A tyrosine on a helix marks the centre of this site on a SWIM-type domain-containing protein from Sulfolobaceae. Leucines and a methionine lie around it, with lysines and arginines at the rim. The binder is a nanobody, and both chains are numbered sequentially rather than by an antibody scheme.

Target: MLYVSRNGKVRINYLKREDSLLIAKGEVASSSKPNVFHKVEIVYSFEKKYLIRGSCDCEISSFYGICKHQLMLLYVSLRARKKISKTL

Starting nanobody: EVKLVESGGGLVQPGGSLRLSCAASGSNSYLFVMGWYRQTPGKQRDLVADILFGELTFYGDSVKGRFTISRDNTKNTVYLQMNSLKPEDTAVYYCYGNRFFTEEYWGQGTQVTVSS

Predicted complex (target, then binder):
């Protein structure tokens, strides 16, 4: 585990930068099920400035493809990346 | 289109406090991330603090422990409580927001001056 958000709701397990892409994998707390964390993966493009790909095992992601958990992982990854590695 | 309007800047002595407010308005004006950057002349804008959904916060190292960001979603407004102000906090403070990290919205800026 590379990083945990201050409220404990986001855990980053993997964070790498490949050219203009930021690849993150982690866990995000469920808002509806206590003590449950969703497995979340995202790929964000700095060049295109949007989420290229994302997955989450929550029901919202299954029906709509995107969910708040992906945005939470992306936010923490973007804000904390330099604390994890200066090259991110 | 979203419009951000800041208020609460001014002149304060070292050790003093100020509270900045920023209201978002316009169609589809709820921005998932809202927060504050600051800029001194000749330098780029630096992130001071922001907040996602009212759940996740991030603070720049130089303000951690002294500043608190909060959000009132019913008023679509973000607040920055600035305590223990130092001369080096002197800057123009810009309200900032985005959705999906794709579109950036900026306020006009409010001057904060910390001087004896």
């Amino acid at each position: 585990m590379l990083y945990v958000s201050r409220n404990g709701k986001v855990r980053i397990n993997y964070l790498k930068r490949e050219d203009s892409l930021l690849i993150a994998k982690g866990e995000v707390a469920s808002s509806s099920k206590p003590n449950v964390f969703h497995k979340v993966e995202i790929v964000y493009s700095f060049e295109k400035k949007y989420l290229i790909r994302g997955s989450c095992d929550c029901e919202i992601s299954s029906f709509y493809g995107i969910c708040k958990h992906q945005l939470m992982l992306l936010y923490v990854s973007l804000r904390a990346r330099k604390k994890i590695s200066k090259t991110l | 289109e979203v419009k951000l309007v800041e208020s609460g800047g001014g002149l304060v002595q070292p050790g003093g406090s100020l509270r900045l407010s920023c209201a978002a308005s316009g169609s589809n004006s709820y921005l998932f991330v809202m927060g504050w950057y600051r800029q001194t002349p000749g330098k780029q804008r630096d992130l001071v603090a922001d907040i996602l959904f009212g759940e996740l916060t991030f603070y720049g190292d130089s303000v951690k422990g002294r500043f608190t960001i909060s959000r009132d979603n019913t008023k679509n407004t973000v607040y920055l409580q600035m305590n223990s102000l130092k001369p080096e906090d002197t800057a123009v403070y810009y309200c900032y927001g985005n959705r999906f990290f794709t579109e950036e919205y900026w306020g006009q800026g409010t001057q904060v001056t910390v001087s004896s």

All structures here, and all verdicts on whether binding rises, falls or holds, are computed rather than measured. The central tyrosine is the target's Tyr75, which the nanobody meets with CDR1, CDR2 and CDR3. Each trial is built on and compared with the reference, the best design so far.

## Trial 1: Positions 32, 55 and 100

The binder takes leucine in place of Phe32, serine in place of Glu55 and tyrosine in place of Phe100. Both phenylalanines lie against the target's Leu71, and Phe100 also against Ile66. Glu55 makes a backbone hydrogen bond with the target's Asn7 and salt bridges with Lys9 and Lys68.

In this model, the variant appears far worse at binding. Leu32 and Ser55 only graze the target, and Tyr100 has no lasting contact. Hydrophobic packing and charge pairing go together, so their shares cannot be separated.

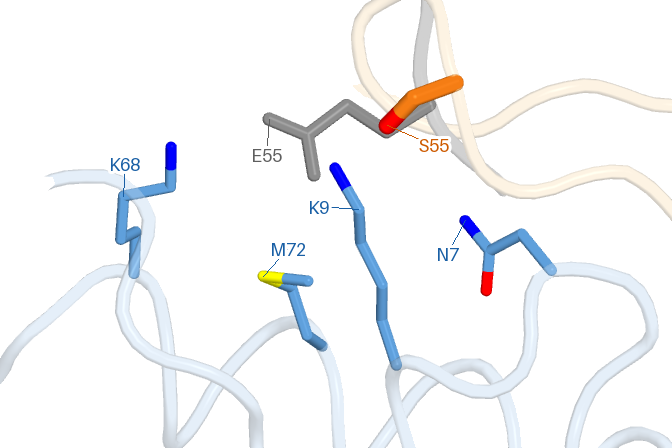
Serine in place of Glu55 near the target's Asn7, Lys9 and Lys68, with the old side chain gray, the new one orange and target residues blue. Each close-up shows one of several predicted models, with close polar atoms joined by dashes; the text goes by what most predictions agree on, which may be fewer bonds.

## Trial 2: Position 101

Valine goes in place of Phe101, a CDR3 residue set among the target's Tyr44, Leu74, Tyr75 and Leu78.

Predicted engagement falls far below the reference's, and the complex cannot be modelled reliably. Valine is hydrophobic too, but probably too short to fill the ring's space.

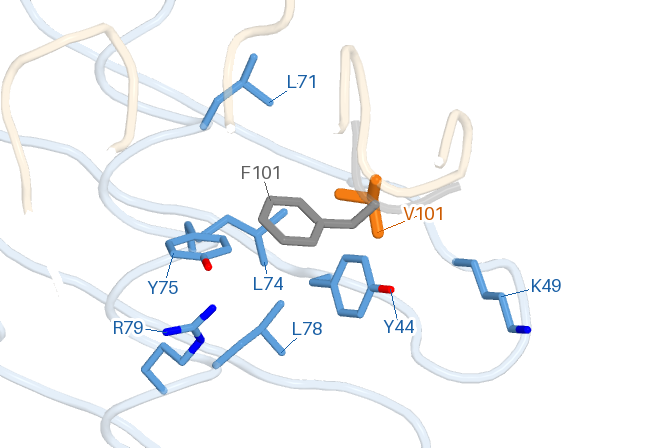
Valine in place of Phe101, with the target's Tyr44, Leu74, Tyr75 and Leu78.

## Trial 3: Position 53

CDR2 receives histidine in place of Phe53, which rests on the target's Lys68, Leu71 and Met72.

The result is a large loss of predicted affinity. His53 holds no consistent contact. The binder's Phe32 now reaches Lys68, but its Leu56 loses Val10, Val76 and a backbone hydrogen bond with Tyr75. A smaller, polar ring seems to suit this greasy patch poorly, unsettling the loop.

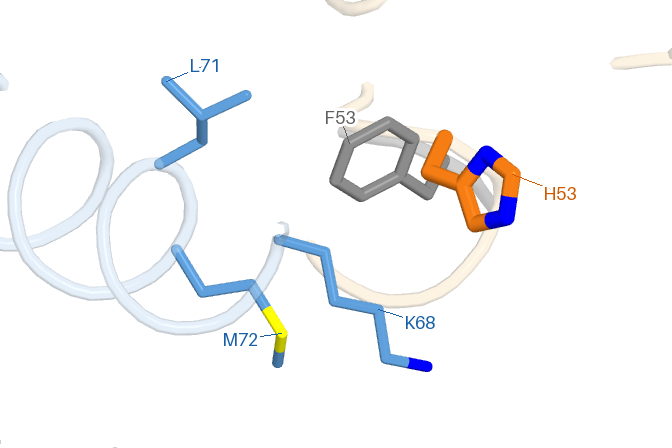
Histidine in place of Phe53, with the target's Lys68, Leu71 and Met72.

## Trial 4: Position 56

This trial puts tryptophan in place of Leu56, which nestles among the target's Val10, Met72, Tyr75 and Val76.

The substitution is predicted to loosen binding greatly, and no trustworthy arrangement emerges. The indole is probably too bulky for a recess that accommodates leucine.

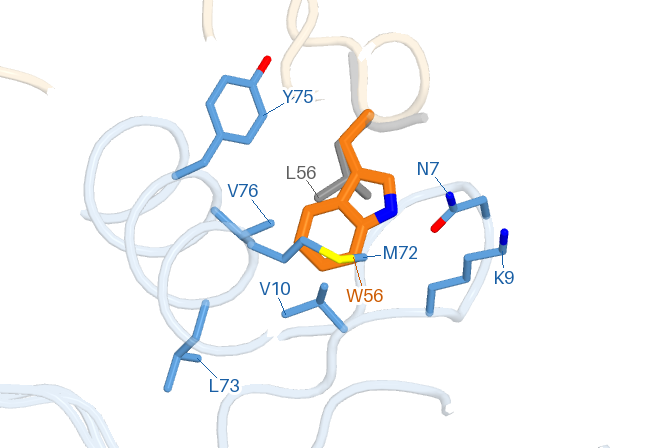
Tryptophan in place of Leu56, laid onto the earlier design's pose, with the target's Val10, Met72, Tyr75 and Val76.

## Trial 5: Position 32

CDR1 receives histidine in place of Phe32, which leans on the target's Leu71.

We would expect stronger binding, and this variant becomes the reference. His32 keeps the contact, the binder's Phe101 now reaches Leu71 too, and its Val33 slips off Tyr75. The smaller ring may let CDR3 settle closer, though the contacts do not establish this.

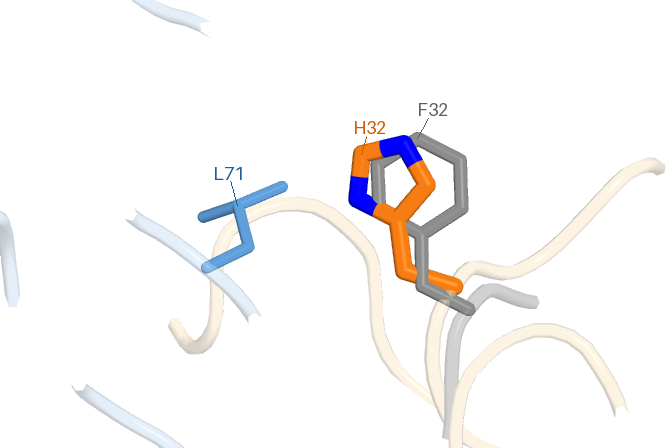
Histidine in place of Phe32, beside the target's Leu71.

## Trial 6: Positions 32, 50 and 52

The binder takes leucine in place of His32, glutamate in place of Asp50 and methionine in place of Leu52. His32 touches the target's Leu71, and Leu52 its Met72 and Tyr75. Asp50 hydrogen-bonds to Tyr75 and forms a salt bridge with Arg79.

The variant appears much worse at binding in the model, and its placement is uncertain. Longer side chains at 50 and 52 could crowd Tyr75, but no substitution is isolated.

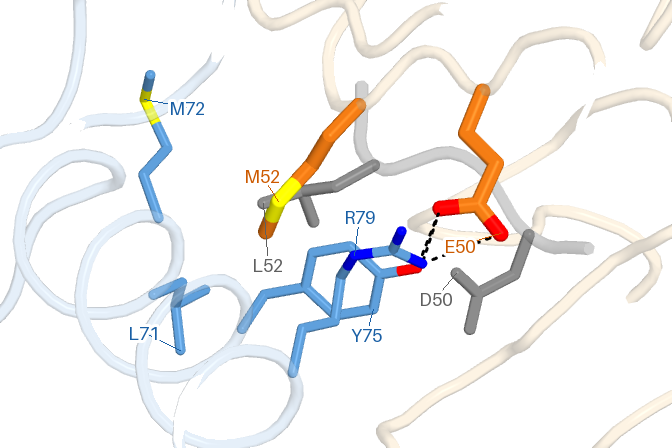
Methionine in place of Leu52 and glutamate in place of Asp50, with the target's Met72, Tyr75 and Arg79.

## Trial 7: Position 51

Tyrosine goes in place of Ile51, a CDR2 residue that merely brushes the target's Tyr75.

Computed engagement drops sharply, with no dependable model of the complex. So slight a contact does not explain this. Residue 51 usually points into a nanobody's core, where a large ring might distort CDR2.

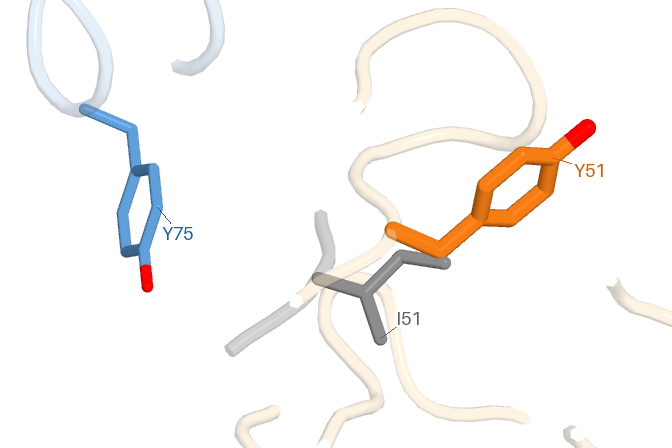
Tyrosine in place of Ile51, near the target's Tyr75.

## Trial 8: Position 52

The binder receives valine in place of Leu52, which sits against the target's Met72 and Tyr75.

Predicted affinity suffers a large loss, and the binder finds no settled position. Valine is shorter and branches nearer the backbone, so it probably cannot reproduce leucine's fit.

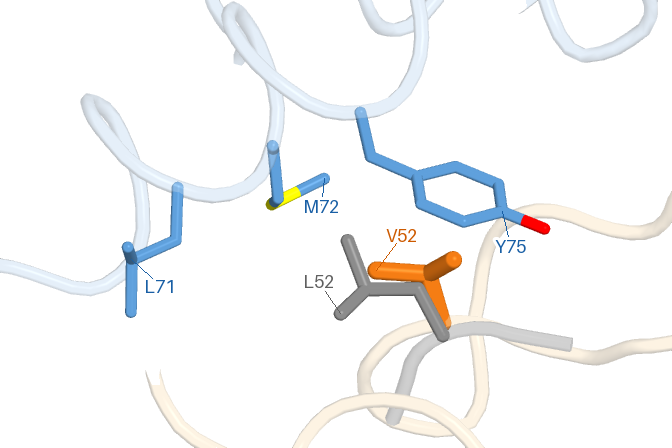
Valine in place of Leu52, with the target's Met72 and Tyr75.

## Trial 9: Position 101

CDR3 takes tyrosine in place of Phe101, which in the current reference contacts the target's Leu71, Leu74, Tyr75 and Leu78.

The substitution is predicted to loosen binding. Tyr101 keeps those partners, but the binder's Phe100 loses Leu71 and its framework Leu47 loses Arg79. The ring appears to preserve the fit better than valine does, while the hydroxyl may be awkward in nonpolar surroundings.

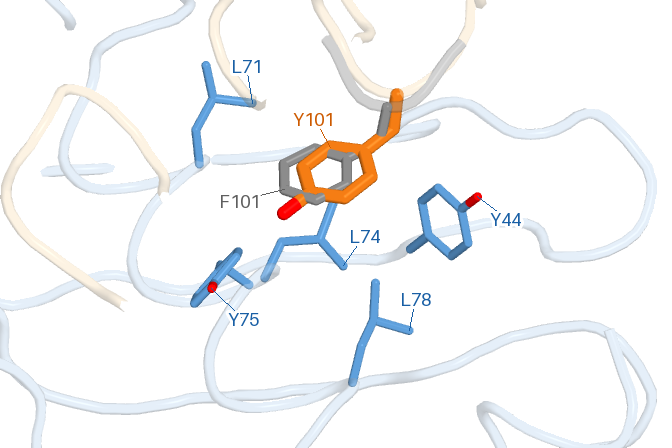
Tyrosine in place of Phe101, with the target's Leu71, Leu74, Tyr75 and Leu78.

## Trial 10: Positions 56, 101 and 102

The binder takes arginine in place of Leu56, valine in place of Phe101 and glycine in place of Thr102. Leu56 and Phe101 fill hydrophobic spaces beside the target's Tyr75, while Thr102 skims its Lys49 and Tyr50.

Binding is expected to be far weaker, and no credible complex results. Val101 alone was already very damaging in trial 2, so little can be learned about the other two.

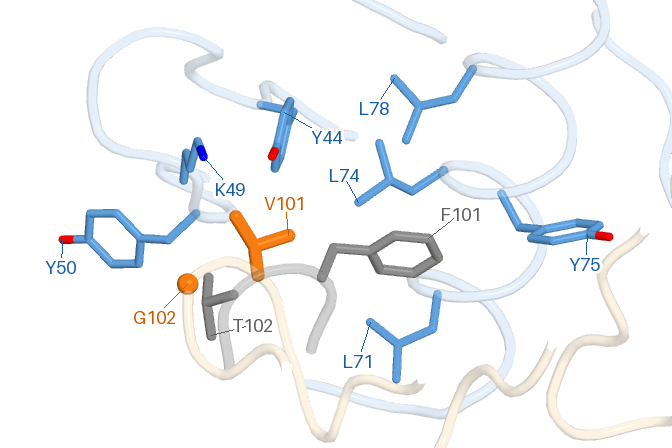
Valine in place of Phe101 and glycine in place of Thr102, laid onto the earlier design's pose, with the target's Lys49, Tyr50, Tyr75 and Leu78.

## Trial 11: Position 55

Tryptophan goes in place of Glu55, the CDR2 partner of the target's Asn7, Lys9 and Lys68.

In the model, this leaves the binder worse at binding. Trp55 lies against Lys9 and Met72, and the binder's Phe101 gains a backbone hydrogen bond with Tyr44. These additions apparently fail to repay the lost salt bridges.

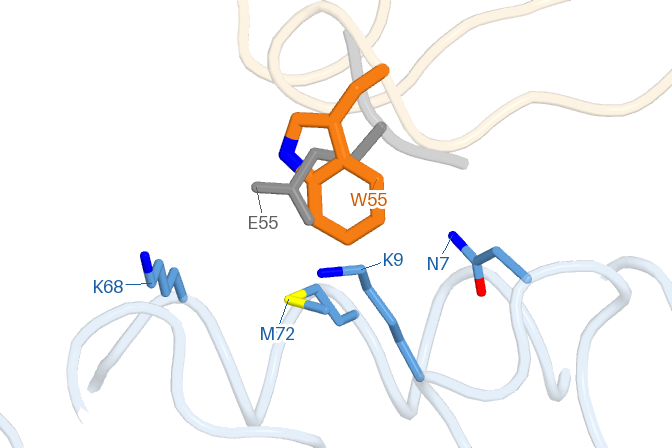
Tryptophan in place of Glu55, with the target's Asn7, Lys9, Lys68 and Met72.

## Trial 12: Positions 32, 52 and 58

The binder takes phenylalanine in place of His32 and valine in place of both Leu52 and Phe58. His32 touches the target's Leu71, and Leu52 its Met72 and Tyr75. Phe58 covers Arg79 and makes a backbone hydrogen bond with Tyr75.

Predicted engagement is greatly reduced, and the docking is unresolved. Val52 could account for this alone, and Phe32 undoes an earlier gain, so Val58 cannot be judged.

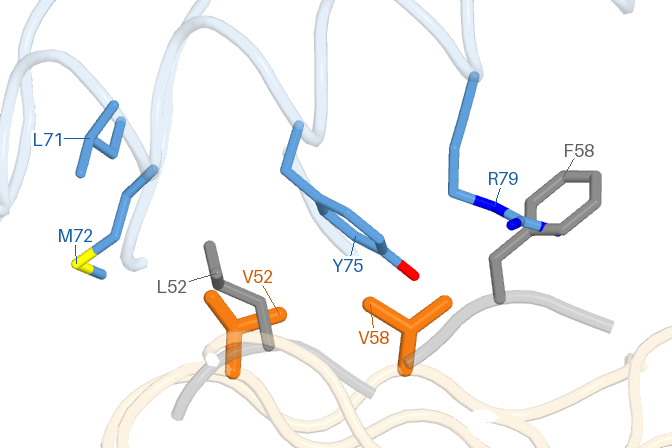
Valine in place of Leu52 and of Phe58, with the target's Met72, Tyr75 and Arg79.

## Trial 13: Position 100

CDR3 receives glycine in place of Phe100, which spans the target's Ile66 and Leu71.

A large loss of affinity is predicted. Gly100 scarcely reaches Leu71, and the binder's Leu56 loses Val76, although its Val33 regains Tyr75. Removing the ring probably uncovers a hydrophobic patch and may make the loop floppier.

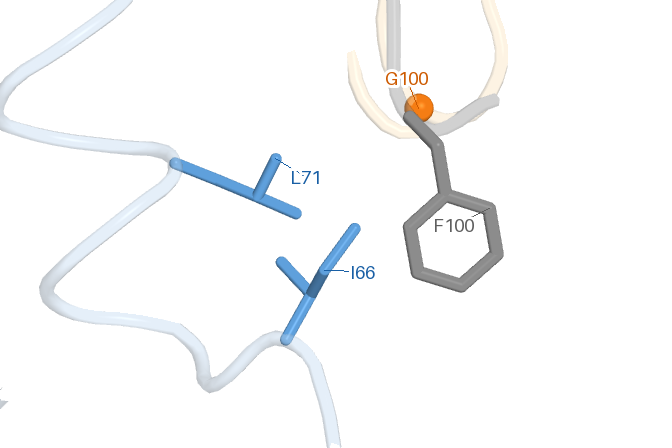
Glycine in place of Phe100, with the target's Ile66 and Leu71.

## Trial 14: Positions 56, 59 and 100

The binder takes valine in place of Leu56, histidine in place of Tyr59 and aspartate in place of Phe100. Leu56 occupies the recess by the target's Val10, Tyr59 has no regular partner, and Phe100 covers Ile66 and Leu71.

Together they are predicted to loosen binding severely. Val56 keeps Tyr75 but loses Val10, Met72 and Val76, while His59 just grazes Arg6 and Asp100 just grazes Leu71. Thinner packing at 56 and 100 is a plausible cause, with neither singled out.

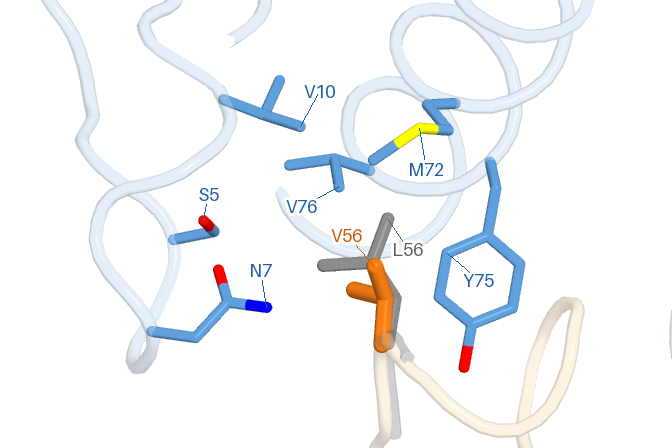
Valine in place of Leu56, with the target's Val10, Met72, Tyr75 and Val76.

## Trial 15: Position 57

Proline goes in place of Thr57, a CDR2 residue in faint contact with the target's Tyr75.

We would expect weaker binding than the reference's. The faint contact remains, while the binder's Val33 gains Tyr75 and its Leu47 loses Arg79. Proline lacks an amide hydrogen and restricts the backbone, which may strain the segment carrying Leu56 and Phe58.

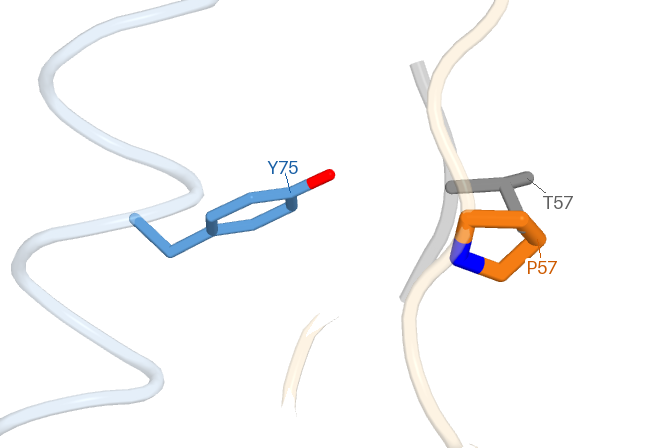
Proline in place of Thr57, near the target's Tyr75.

## Trial 16: Position 58

CDR2 takes tyrosine in place of Phe58, whose ring lies on the target's Arg79.

The modelled binder appears no better or worse, and the reference stands. Tyr58 keeps Arg79 and the backbone hydrogen bond with Tyr75. The binder's Val33 and Leu47 shift as in trial 15, so those shifts are unlikely to explain that loss. This polar edge seems to have room for a hydroxyl.

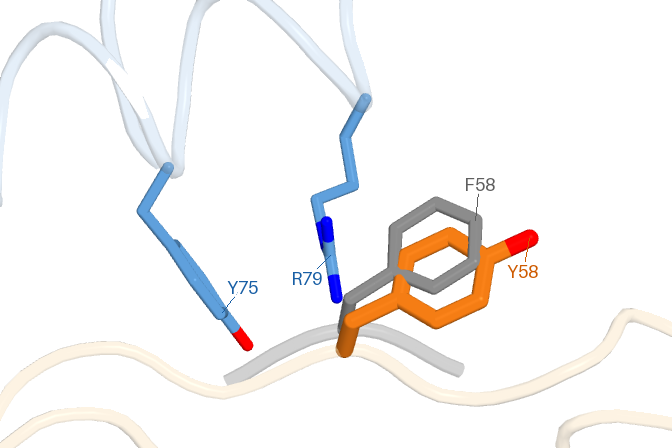
Tyrosine in place of Phe58, with the target's Tyr75 and Arg79.

## Trial 17: Positions 52, 100 and 101

The binder takes valine in place of Leu52, arginine in place of Phe100 and leucine in place of Phe101. The original residues cover the target's hydrophobic face from Ile66 through Met72 to Leu78.

Computed engagement is far lower, with no convincing binding geometry. Val52 again suffices as an explanation, leaving the cost of the CDR3 substitutions unknown.

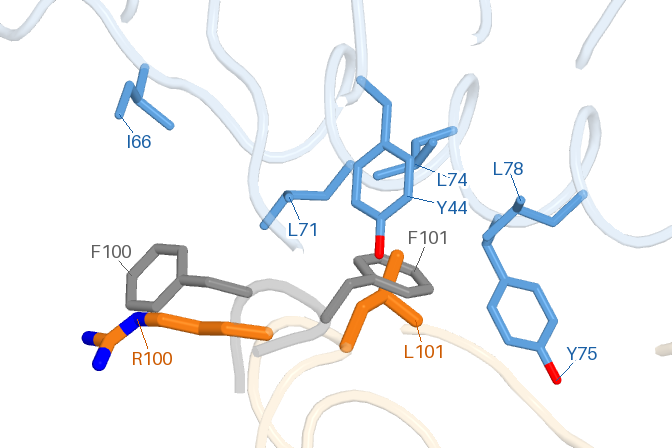
Leucine in place of Phe101 and arginine in place of Phe100, with the target's Ile66, Leu71, Tyr75 and Leu78.

## Trial 18: Position 57

Leucine goes in place of the binder's Thr57, at the fringe of the target's Tyr75.

Predicted affinity is about level, and the substitution is not kept. Leu57 is just as peripheral, and the binder's Phe101 gains a backbone hydrogen bond with Tyr44. Taken with proline, this suggests that the backbone matters more here than the side chain.

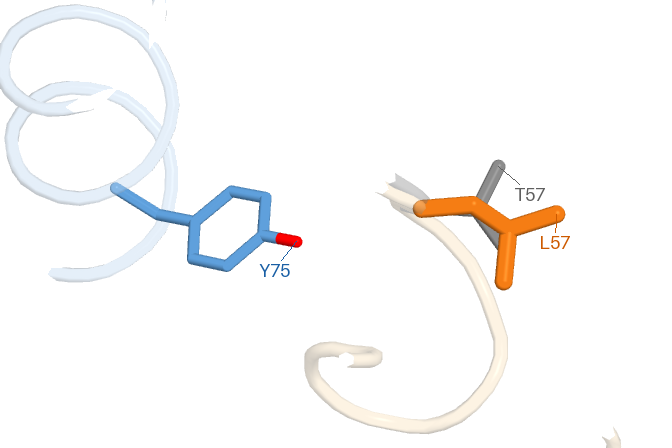
Leucine in place of Thr57, near the target's Tyr75.

## Trial 19: Positions 28, 54 and 58

The binder takes serine in place of Asn28, aspartate in place of Gly54 and tryptophan in place of Phe58. The first two have no persistent target contact, while Phe58 meets the target's Tyr75 and Arg79.

The combination is predicted to tighten binding and becomes the reference. Trp58 keeps both partners and extends to Ala80 and Lys83, and the binder's Phe101 gains the backbone hydrogen bond with Tyr44. Ser28 and Asp54 stay clear of the target. The broader ring is an attractive explanation, but Asp54 could also complement the site's positive charge, and none is tested alone.

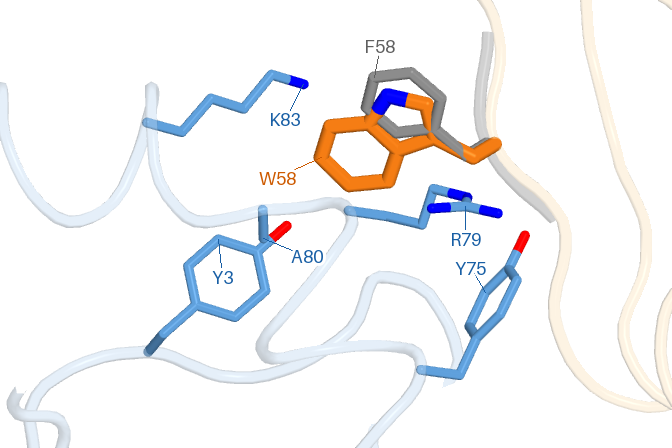
Tryptophan in place of Phe58, with the target's Tyr75, Arg79, Ala80 and Lys83.

## The resulting design

The best design overall carries His32 from trial 5 with Ser28, Asp54 and Trp58 from trial 19. Its interface is modelled with confidence, and it is predicted to bind far better than the starting nanobody.

Final nanobody: EVKLVESGGGLVQPGGSLRLSCAASGSSSYLHVMGWYRQTPGKQRDLVADILFDELTWYGDSVKGRFTISRDNTKNTVYLQMNSLKPEDTAVYYCYGNRFFTEEYWGQGTQVTVSS

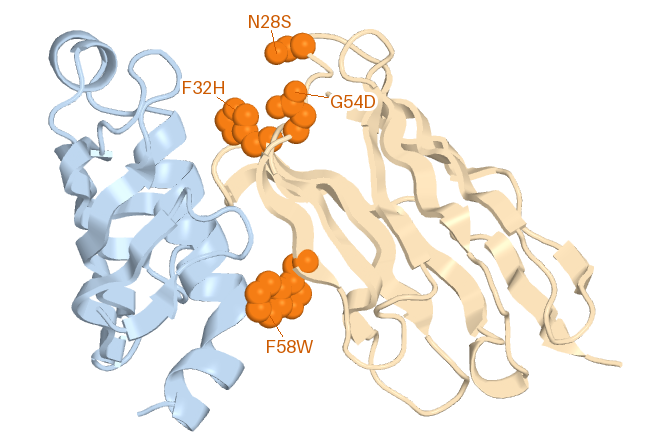
The whole final complex, with the target pale blue, the binder pale orange and the side chains that differ from the start as orange spheres.

## What the target asks of a binder

The predictions favor closely fitted hydrophobic cover for the target's helix around Leu71, Met72 and Tyr75. On the binder, that means leucine at 52 and 56 and phenylalanine at 53, 100 and 101, with histidine preferred to phenylalanine at 32. Position 58 accepts an aromatic ring over the target's Arg79, with tryptophan in the best design.

Acidic residues suit the basic rim. The binder's Glu55 pairs with the target's Lys9 and Lys68, and its Asp50 links Tyr75 and Arg79, although Asp50 is never varied alone.

The predictions argue against shrinking the binder's side chains at 52, 100 or 101, adding polarity at 53 or 101, and trading the charge at 55 for bulk. They also disfavor large rings at 51 or 56 and proline at 57, a reminder that even residues with little target contact may shape the loop that carries the interface.